Tuning an antibody Fv against an archaeal rRNA methyltransferase

The target is the 23S rRNA (pseudouridine1915-N3)-methyltransferase from a Euryarchaeota archaeon. The site is a surface of helices, strand and loops, met by an antibody Fv with heavy and light variable domains.

Target sequence: MGRIFIHLHGKPKDKSKASLIQMYKKRLEIESVKIVEHNDSLSNIEYVKKVQDFSKNGQVIFFEEKGSEYNSIDFSNLFKSWKLEQEDTHLVIGPAEGFPPHSFSKISLSKFTFPHELAALILIEQIYRSTQILKGTKYHK

Starting Fv: VH: QVQLVQSGAEVKKPGSSVKVSCKASGYNSTYYIISWVRQAPGQGLEWIGGILALIDLKNYNAKFQGRVTITVDKSTTTAYMELSSLRSEDTAVYFCARGKPTFSWGSFAVWGQGTTVTVSS VL: DIQMTQSPSSLSASVGDRVTITCKASQSISKKLAWYQQKPGKAPKFLIYAADNLESGVPDRFSGSGSGTDFTLTISSLQPEDFATYFCQQSYDVEATFGQGTKLEIK

Backbone model:
């Protein structure tokens, strides 16, 4: 019922990451998962405001460095719960400079720190992996 | 029916601890954030903290950091809030609540009935 | 943290009256605001989420409006069961904060 929006600050500048993101974006079209690339001239504060306003009634989840340990099965269950929501879910990757100081709802993808373009690719791959776990395909081993 | 049922009233002495339970039914509570909110007599509402059990994600109001522990027993679908080093100003009704949407630390669509905690000498 | 200030602190009204309660945030919170009704000895009842979305089962005489910092709860024609305390609450930050409440009393 609800859609999944993945918000990025600008387009990927690294050509290899851009190509991989486009590959997953195409695979995700039928899953009601959308990638929204915002103007990279927005400050981190403006970017957050724009995403929050874009979200309307939907829930907003910020992805930051370091967090709790969990696996791809746990993430797939979170994804399942988001897909079952009536309202949309907005997943947000920060700009290169990071988010402004904030107390937003957040989770992390890993204990490691990643550059923002790689973090974006990892999130998108985990969303695709979640679709495959729920369908029971061989993609997740 | 989604329901949150809390443990009964407690009377405590200053310096002790209290542990309030909140049993969820009608949904898989491990996928949802459960929060705790209190209300002192004649006062407004104050968020204490919450947990998403699935990934052990916890957040606490800075005012209570160091005195509060929130946990979930997944096998019984029961959340717990333990508040230590009790003071008379901790006298309140303690509520558990579930957000809408499910990954929400606010917008509390479902509430427990409340647990009265009285702290007196 | 984000401070929520309600006006008025209390008001008296008659059945059939139109009532407006306001809530002001100390910073922009977009539309991330909820309204609750609370009667003595009861848990709060969820009325409105995301500033203007009426929760299922809430009478349509309740409505919400606003975005940014200024928000309004309106009851278009008061009923006897509407005399209660009303709270706003921001859901913009993890540390949810509530307004101090508005007590609505029968005149």

Numbering runs sequentially along each chain and follows no antibody scheme. The heavy chain's first two loops face the target around S68, Y70, N77, L78 and S81, while CDR-H3 reaches target Q59, I61, E85, S105 and I107. The light chain meets the target along Q52 to G58, at E87, and from S103 to S105.

The structures here are modeled, so read every effect on binding as a prediction rather than a measurement. Each step makes one swap in the parent, the best design so far.

Step 1. Heavy T102->V changes a CDR-H3 threonine that lies against target E85 and hydrogen-bonds to it through both backbone and side chain. The variant is predicted to bind the target far worse, and the parent stays. No reliable placement emerges for the complex. Valine has nearly threonine's shape but a methyl in place of the hydroxyl, so the likely cost is the lost hydrogen bond to the glutamate.

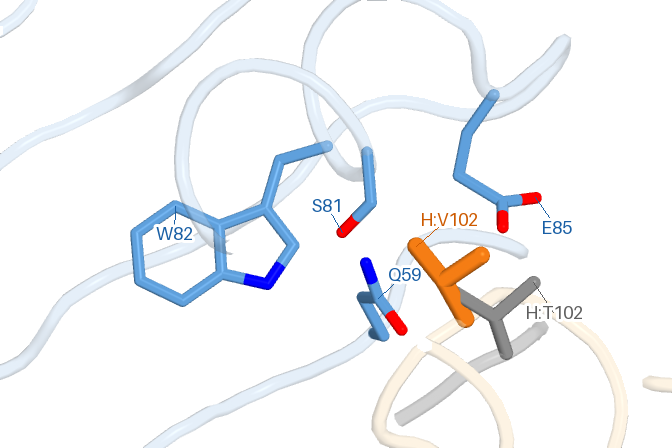
Heavy T102->V is laid onto the parent's pose, with the old side chain gray, the new one orange, and target Q59, S81, W82 and E85 blue. The close-ups each come from a single predicted structure, whose polar contacts are dashed; the text goes by what most predictions agree on, which may be fewer bonds.

Step 2. Heavy I55->F replaces a CDR-H2 isoleucine that rests on target Y70 and L78. The modeled interface after this swap is plausibly far less stable, so isoleucine remains. The variant's binding position is too uncertain to read contacts from. Both side chains are hydrophobic, which suggests that the trouble is the size or shape of the rigid ring.

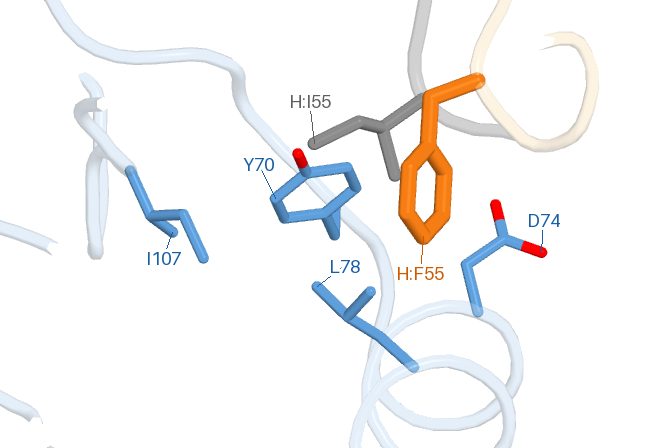
Heavy I55->F is shown with target Y70, D74, L78 and I107.

Step 3. Heavy F103->L alters a CDR-H3 residue that sits against target I61, S105 and I107 while its backbone hydrogen-bonds to target Q59. Predicted binding deteriorates versus the parent, and the swap is dropped. Leucine keeps the backbone bond and the I61 contact, but touches target W82 in place of S105 and I107. It probably cannot span the patch that the flat ring covers.

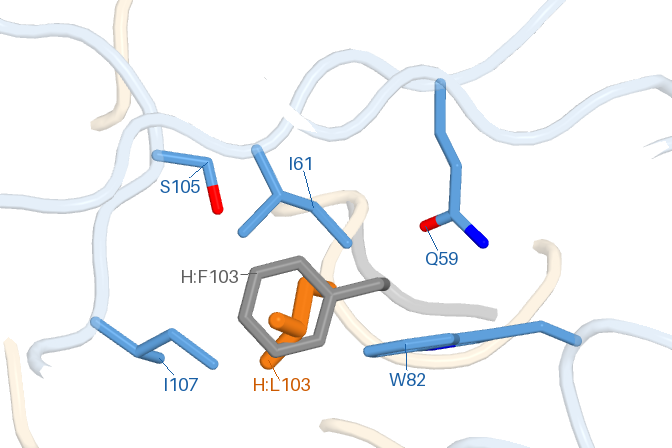
Heavy F103->L is shown with target Q59, I61, W82, S105 and I107.

Step 4. Light E95->R reverses the charge of a CDR-L3 residue with no lasting target contact. The variant is predicted to bind about as well, and the parent is retained. Arginine finds no consistent partner either, which may be why so drastic a chemical change matters so little.

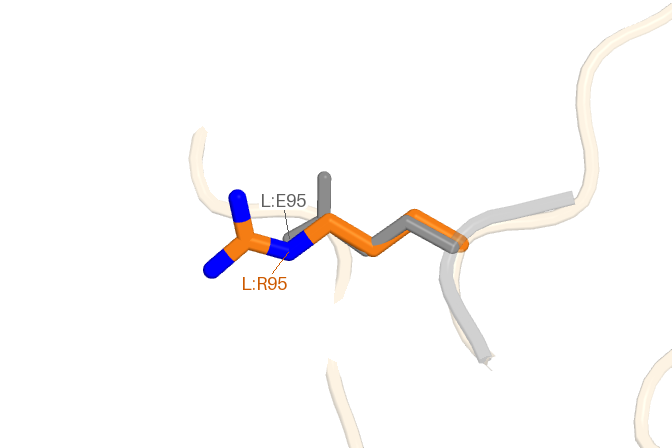
Light E95->R is shown with no target residue near enough to draw.

Step 5. Light S30->L replaces a CDR-L1 serine that hydrogen-bonds to target D53. The computed interface is plausibly much less stable afterward, so serine stays. The variant yields no trustworthy model of the complex. Leucine's side chain cannot donate a hydrogen bond, and its greasy bulk is probably a poor neighbor for a carboxylate.

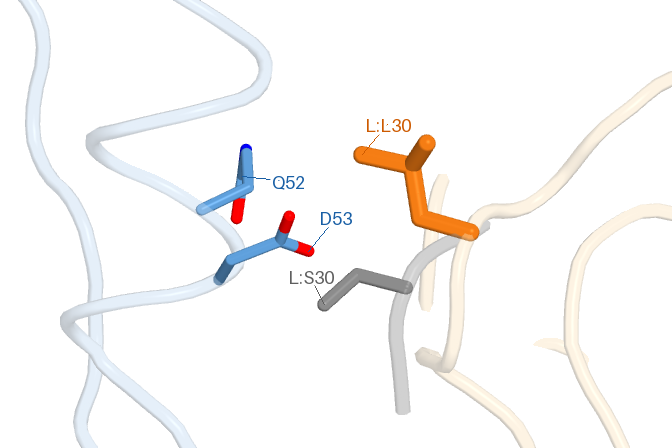
Light S30->L is shown beside target Q52 and D53.

Step 6. Light K32->H changes a CDR-L1 lysine that hydrogen-bonds to target S55 and to the backbone of target K56 and G58. Predicted binding deteriorates sharply versus the parent, which stands. Where the variant would sit is unclear. Lysine carries a charged amine on a long, flexible arm and can serve several oxygens at once; the shorter, mostly neutral histidine likely cannot.

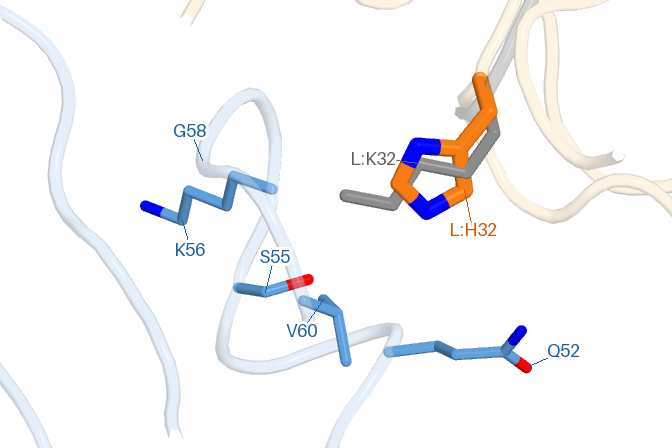
Light K32->H is shown with target Q52, S55, K56, G58 and V60.

Step 7. Light D93->Q replaces a CDR-L3 aspartate that leans on target S103. The variant is predicted to bind the target better and becomes the new parent. Glutamine leans on the same serine, so the contacts do not explain the gain. One possibility is that a neutral amide is cheaper to shield from water than a charged carboxylate.

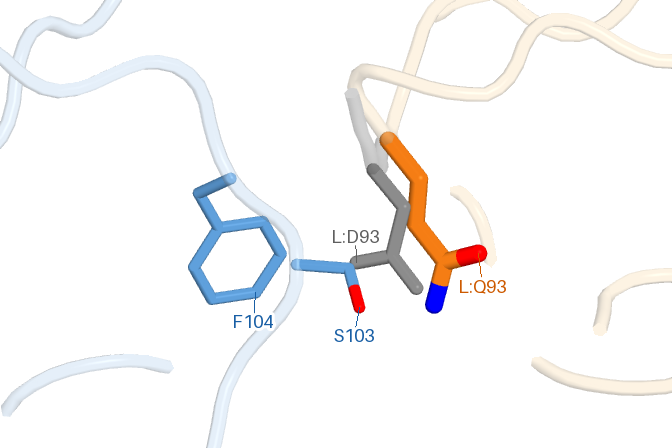
Light D93->Q is shown beside target S103 and F104.

Step 8. Heavy I55->L exchanges the isoleucine touching target Y70 and L78 for its isomer. In the model the interface is plausibly less stable, and the swap is set aside. Leucine holds on to Y70 but loses L78, which heavy F103 now touches. Together with step 2, this suggests that hydrophobicity alone is not enough here and that isoleucine's branching, close to the backbone, fits the surface.

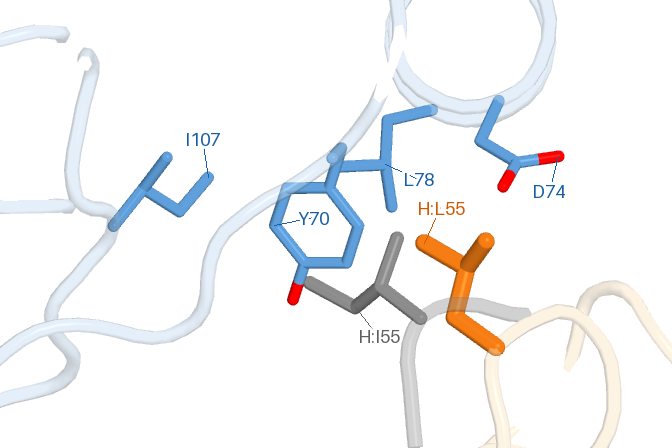
Heavy I55->L is shown with target Y70, D74, L78 and I107.

Step 9. Heavy T102->S removes a methyl group from the threonine, which in the current parent lies against target E85 and makes a backbone hydrogen bond to it. Predicted binding improves over the parent, and the swap is carried forward alongside light Q93. Serine bonds to E85 through both backbone and side chain, and heavy P101 gains a contact with target E87. Read with step 1, this points to the hydroxyl as the useful group, perhaps freer to face the glutamate without the methyl.

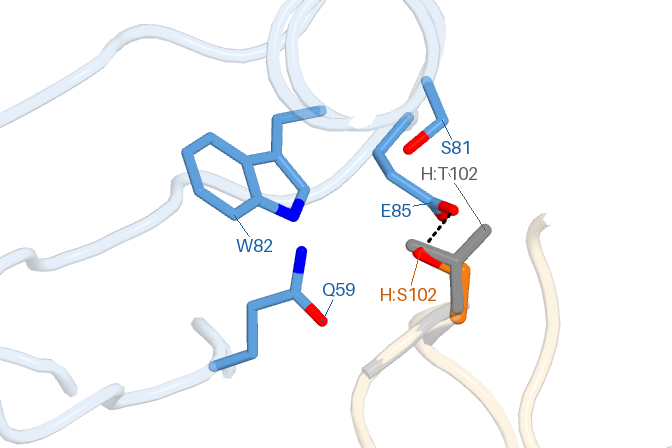
Heavy T102->S is shown with target Q59, S81, W82 and E85.

Step 10. Heavy I33->T puts a smaller, polar residue at a CDR-H1 position that has no regular contact with the target. The variant is expected to bind about as well and is not adopted. Threonine also stays clear of the target, so the interface seems to depend little on which of the two is present.

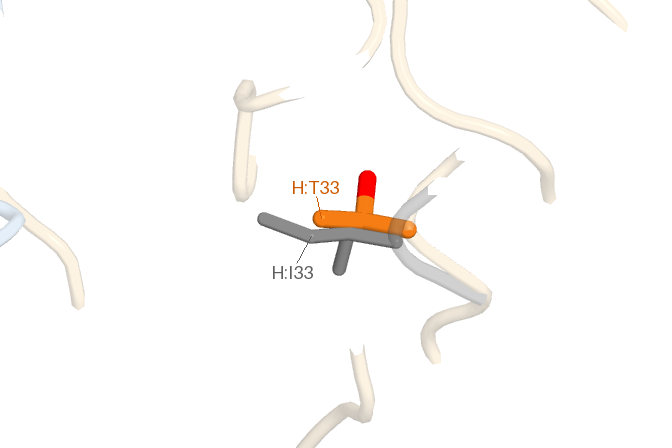
Heavy I33->T is shown with no target residue within drawing range.

Step 11. Heavy F108->L changes a CDR-H3 phenylalanine that makes no sustained target contact. The modeled interface is plausibly as stable as before, and the parent is unchanged. Leucine does not engage the target either. The contrast with the same exchange at heavy F103 suggests that a ring's value depends on what it touches, even within one loop.

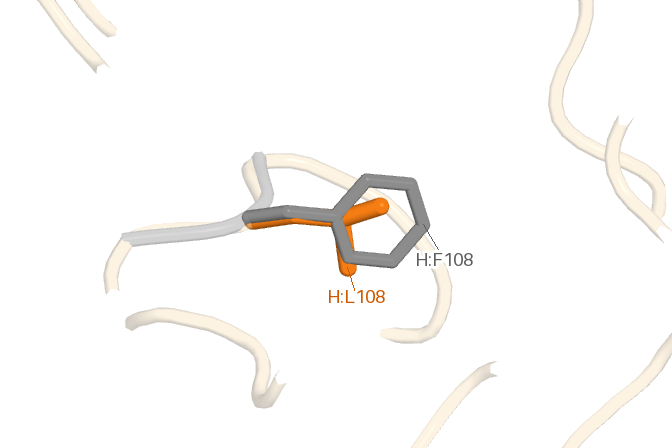
Heavy F108->L is shown with no target residue close enough to include.

Step 12. Light K31->Y replaces a CDR-L1 lysine with no consistent partner on the target. Predicted binding holds steady versus the parent, so lysine is kept. The tyrosine does reach target K56 and rests against it. A contact with a flexible, probably exposed lysine may simply be worth little.

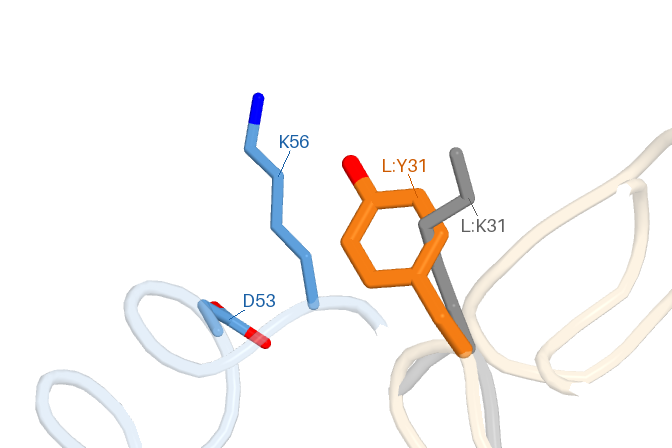
Light K31->Y is shown beside target D53 and K56.

Step 13. Heavy S104->L enlarges a CDR-H3 serine that only grazes target Q59. The variant is predicted to bind far worse and is discarded. It gives no dependable bound arrangement, and the serine's slight contact does not account for so large a loss. Leucine may lack room here, or may disturb the loop that positions heavy F103 and W105.

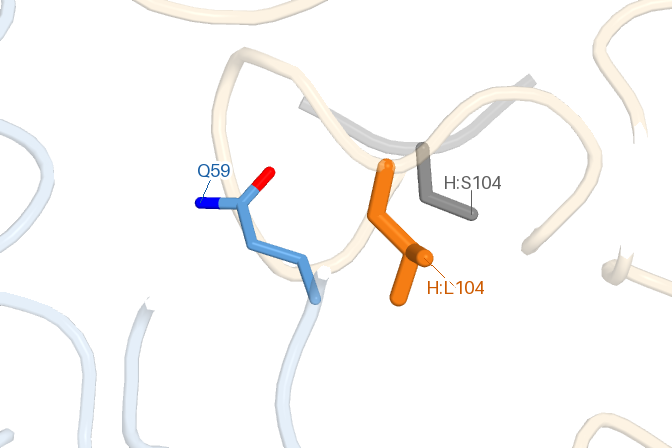
Heavy S104->L is shown beside target Q59.

Step 14. Heavy F103->L is now made in the parent carrying light Q93 and heavy S102, where the phenylalanine touches target I61, L78, S105 and I107 and bonds through its backbone to target Q59. The computed interface is plausibly far less stable, so phenylalanine stays. Leucine again keeps the backbone bond and settles against target I61 and W82, while heavy I55 loses target L78. The penalty exceeds that in step 3, perhaps because the ring now has more contact to give up.

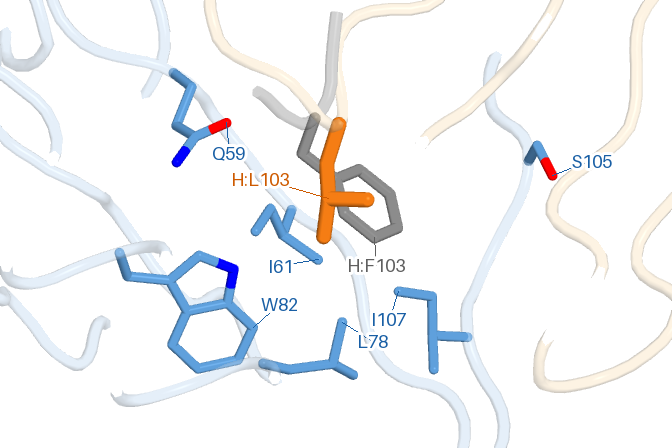
Heavy F103->L is shown with target Q59, I61, L78, W82, S105 and I107.

Step 15. Light Y92->T replaces a CDR-L3 tyrosine lying against target Q52 and F104. Predicted binding deteriorates greatly versus the parent, and the swap is not kept. Threonine only brushes target F104. Light Q93 picks up contact with that residue, but light V94 loses target S105 and heavy P101 loses target E87. The large ring probably both covers its own patch and helps seat the whole Fv.

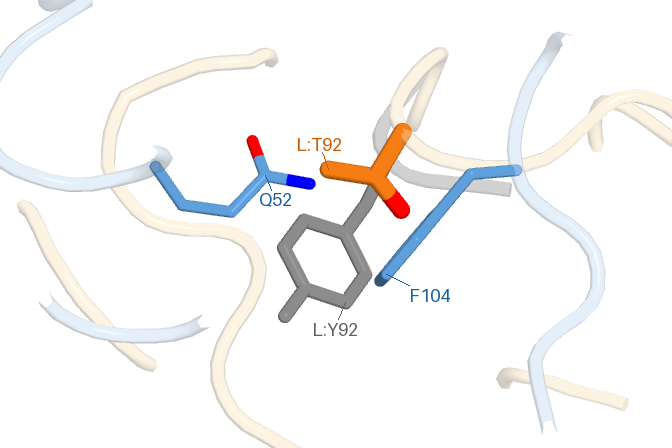
Light Y92->T is shown beside target Q52 and F104.

Step 16. Heavy P101->S changes a CDR-H3 proline in contact with target Q59, E85 and E87. The variant is predicted to bind about as well, and the parent remains. Serine touches only Q59, which suggests that proline's contacts with the glutamates add little, or that a polar side chain makes up for their loss.

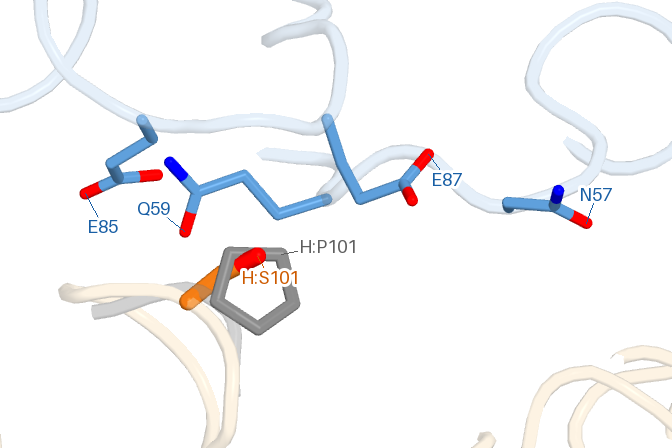
Heavy P101->S is shown with target N57, Q59, E85 and E87.

The best design overall is the one from step 9, carrying light D93->Q and heavy T102->S. It is predicted to bind far better than the starting Fv, and its interface is modeled with confidence.

Final Fv: VH: QVQLVQSGAEVKKPGSSVKVSCKASGYNSTYYIISWVRQAPGQGLEWIGGILALIDLKNYNAKFQGRVTITVDKSTTTAYMELSSLRSEDTAVYFCARGKPSFSWGSFAVWGQGTTVTVSS VL: DIQMTQSPSSLSASVGDRVTITCKASQSISKKLAWYQQKPGKAPKFLIYAADNLESGVPDRFSGSGSGTDFTLTISSLQPEDFATYFCQQSYQVEATFGQGTKLEIK

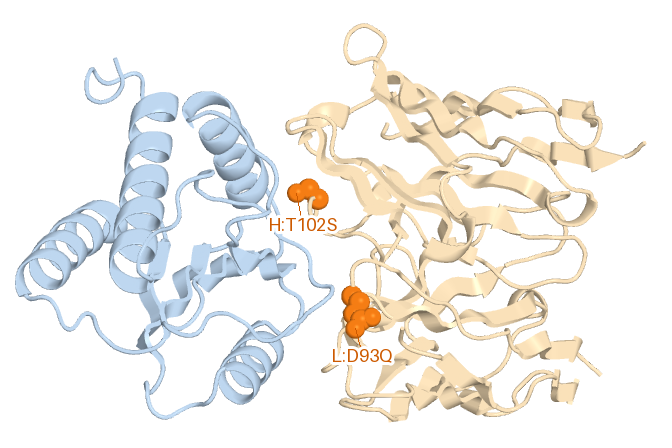
The whole final complex is shown with the target pale blue, the binder pale orange, and the changed side chains, light Q93 and heavy S102, as orange spheres.

For this target, the predictions favor closely fitted hydrophobic contacts. Heavy 103 does better with phenylalanine than leucine, its ring spanning target I61, L78, S105 and I107. Heavy 55 prefers isoleucine against target Y70 and L78, and light 92 prefers tyrosine's large ring to threonine against target Q52 and F104.

Around these, the predictions favor well-placed hydrogen-bond donors: serine at heavy 102 for target E85, serine at light 30 for target D53, and lysine at light 32 for target S55 and the backbone beside it. Glutamine is preferred to aspartate at light 93, and heavy 104 appears to need a small residue. Heavy Y31, L54, L57 and W105 and light Y49, A50, N53 and V94 also touch the target, but their preferences are untested.

The swaps tried at heavy 33, 101 and 108 and light 31 and 95 make little predicted difference. The changes to avoid, by these predictions, are removing the donors, shrinking the rings at heavy 103 and light 92, reshaping heavy 55, and adding bulk at heavy 104.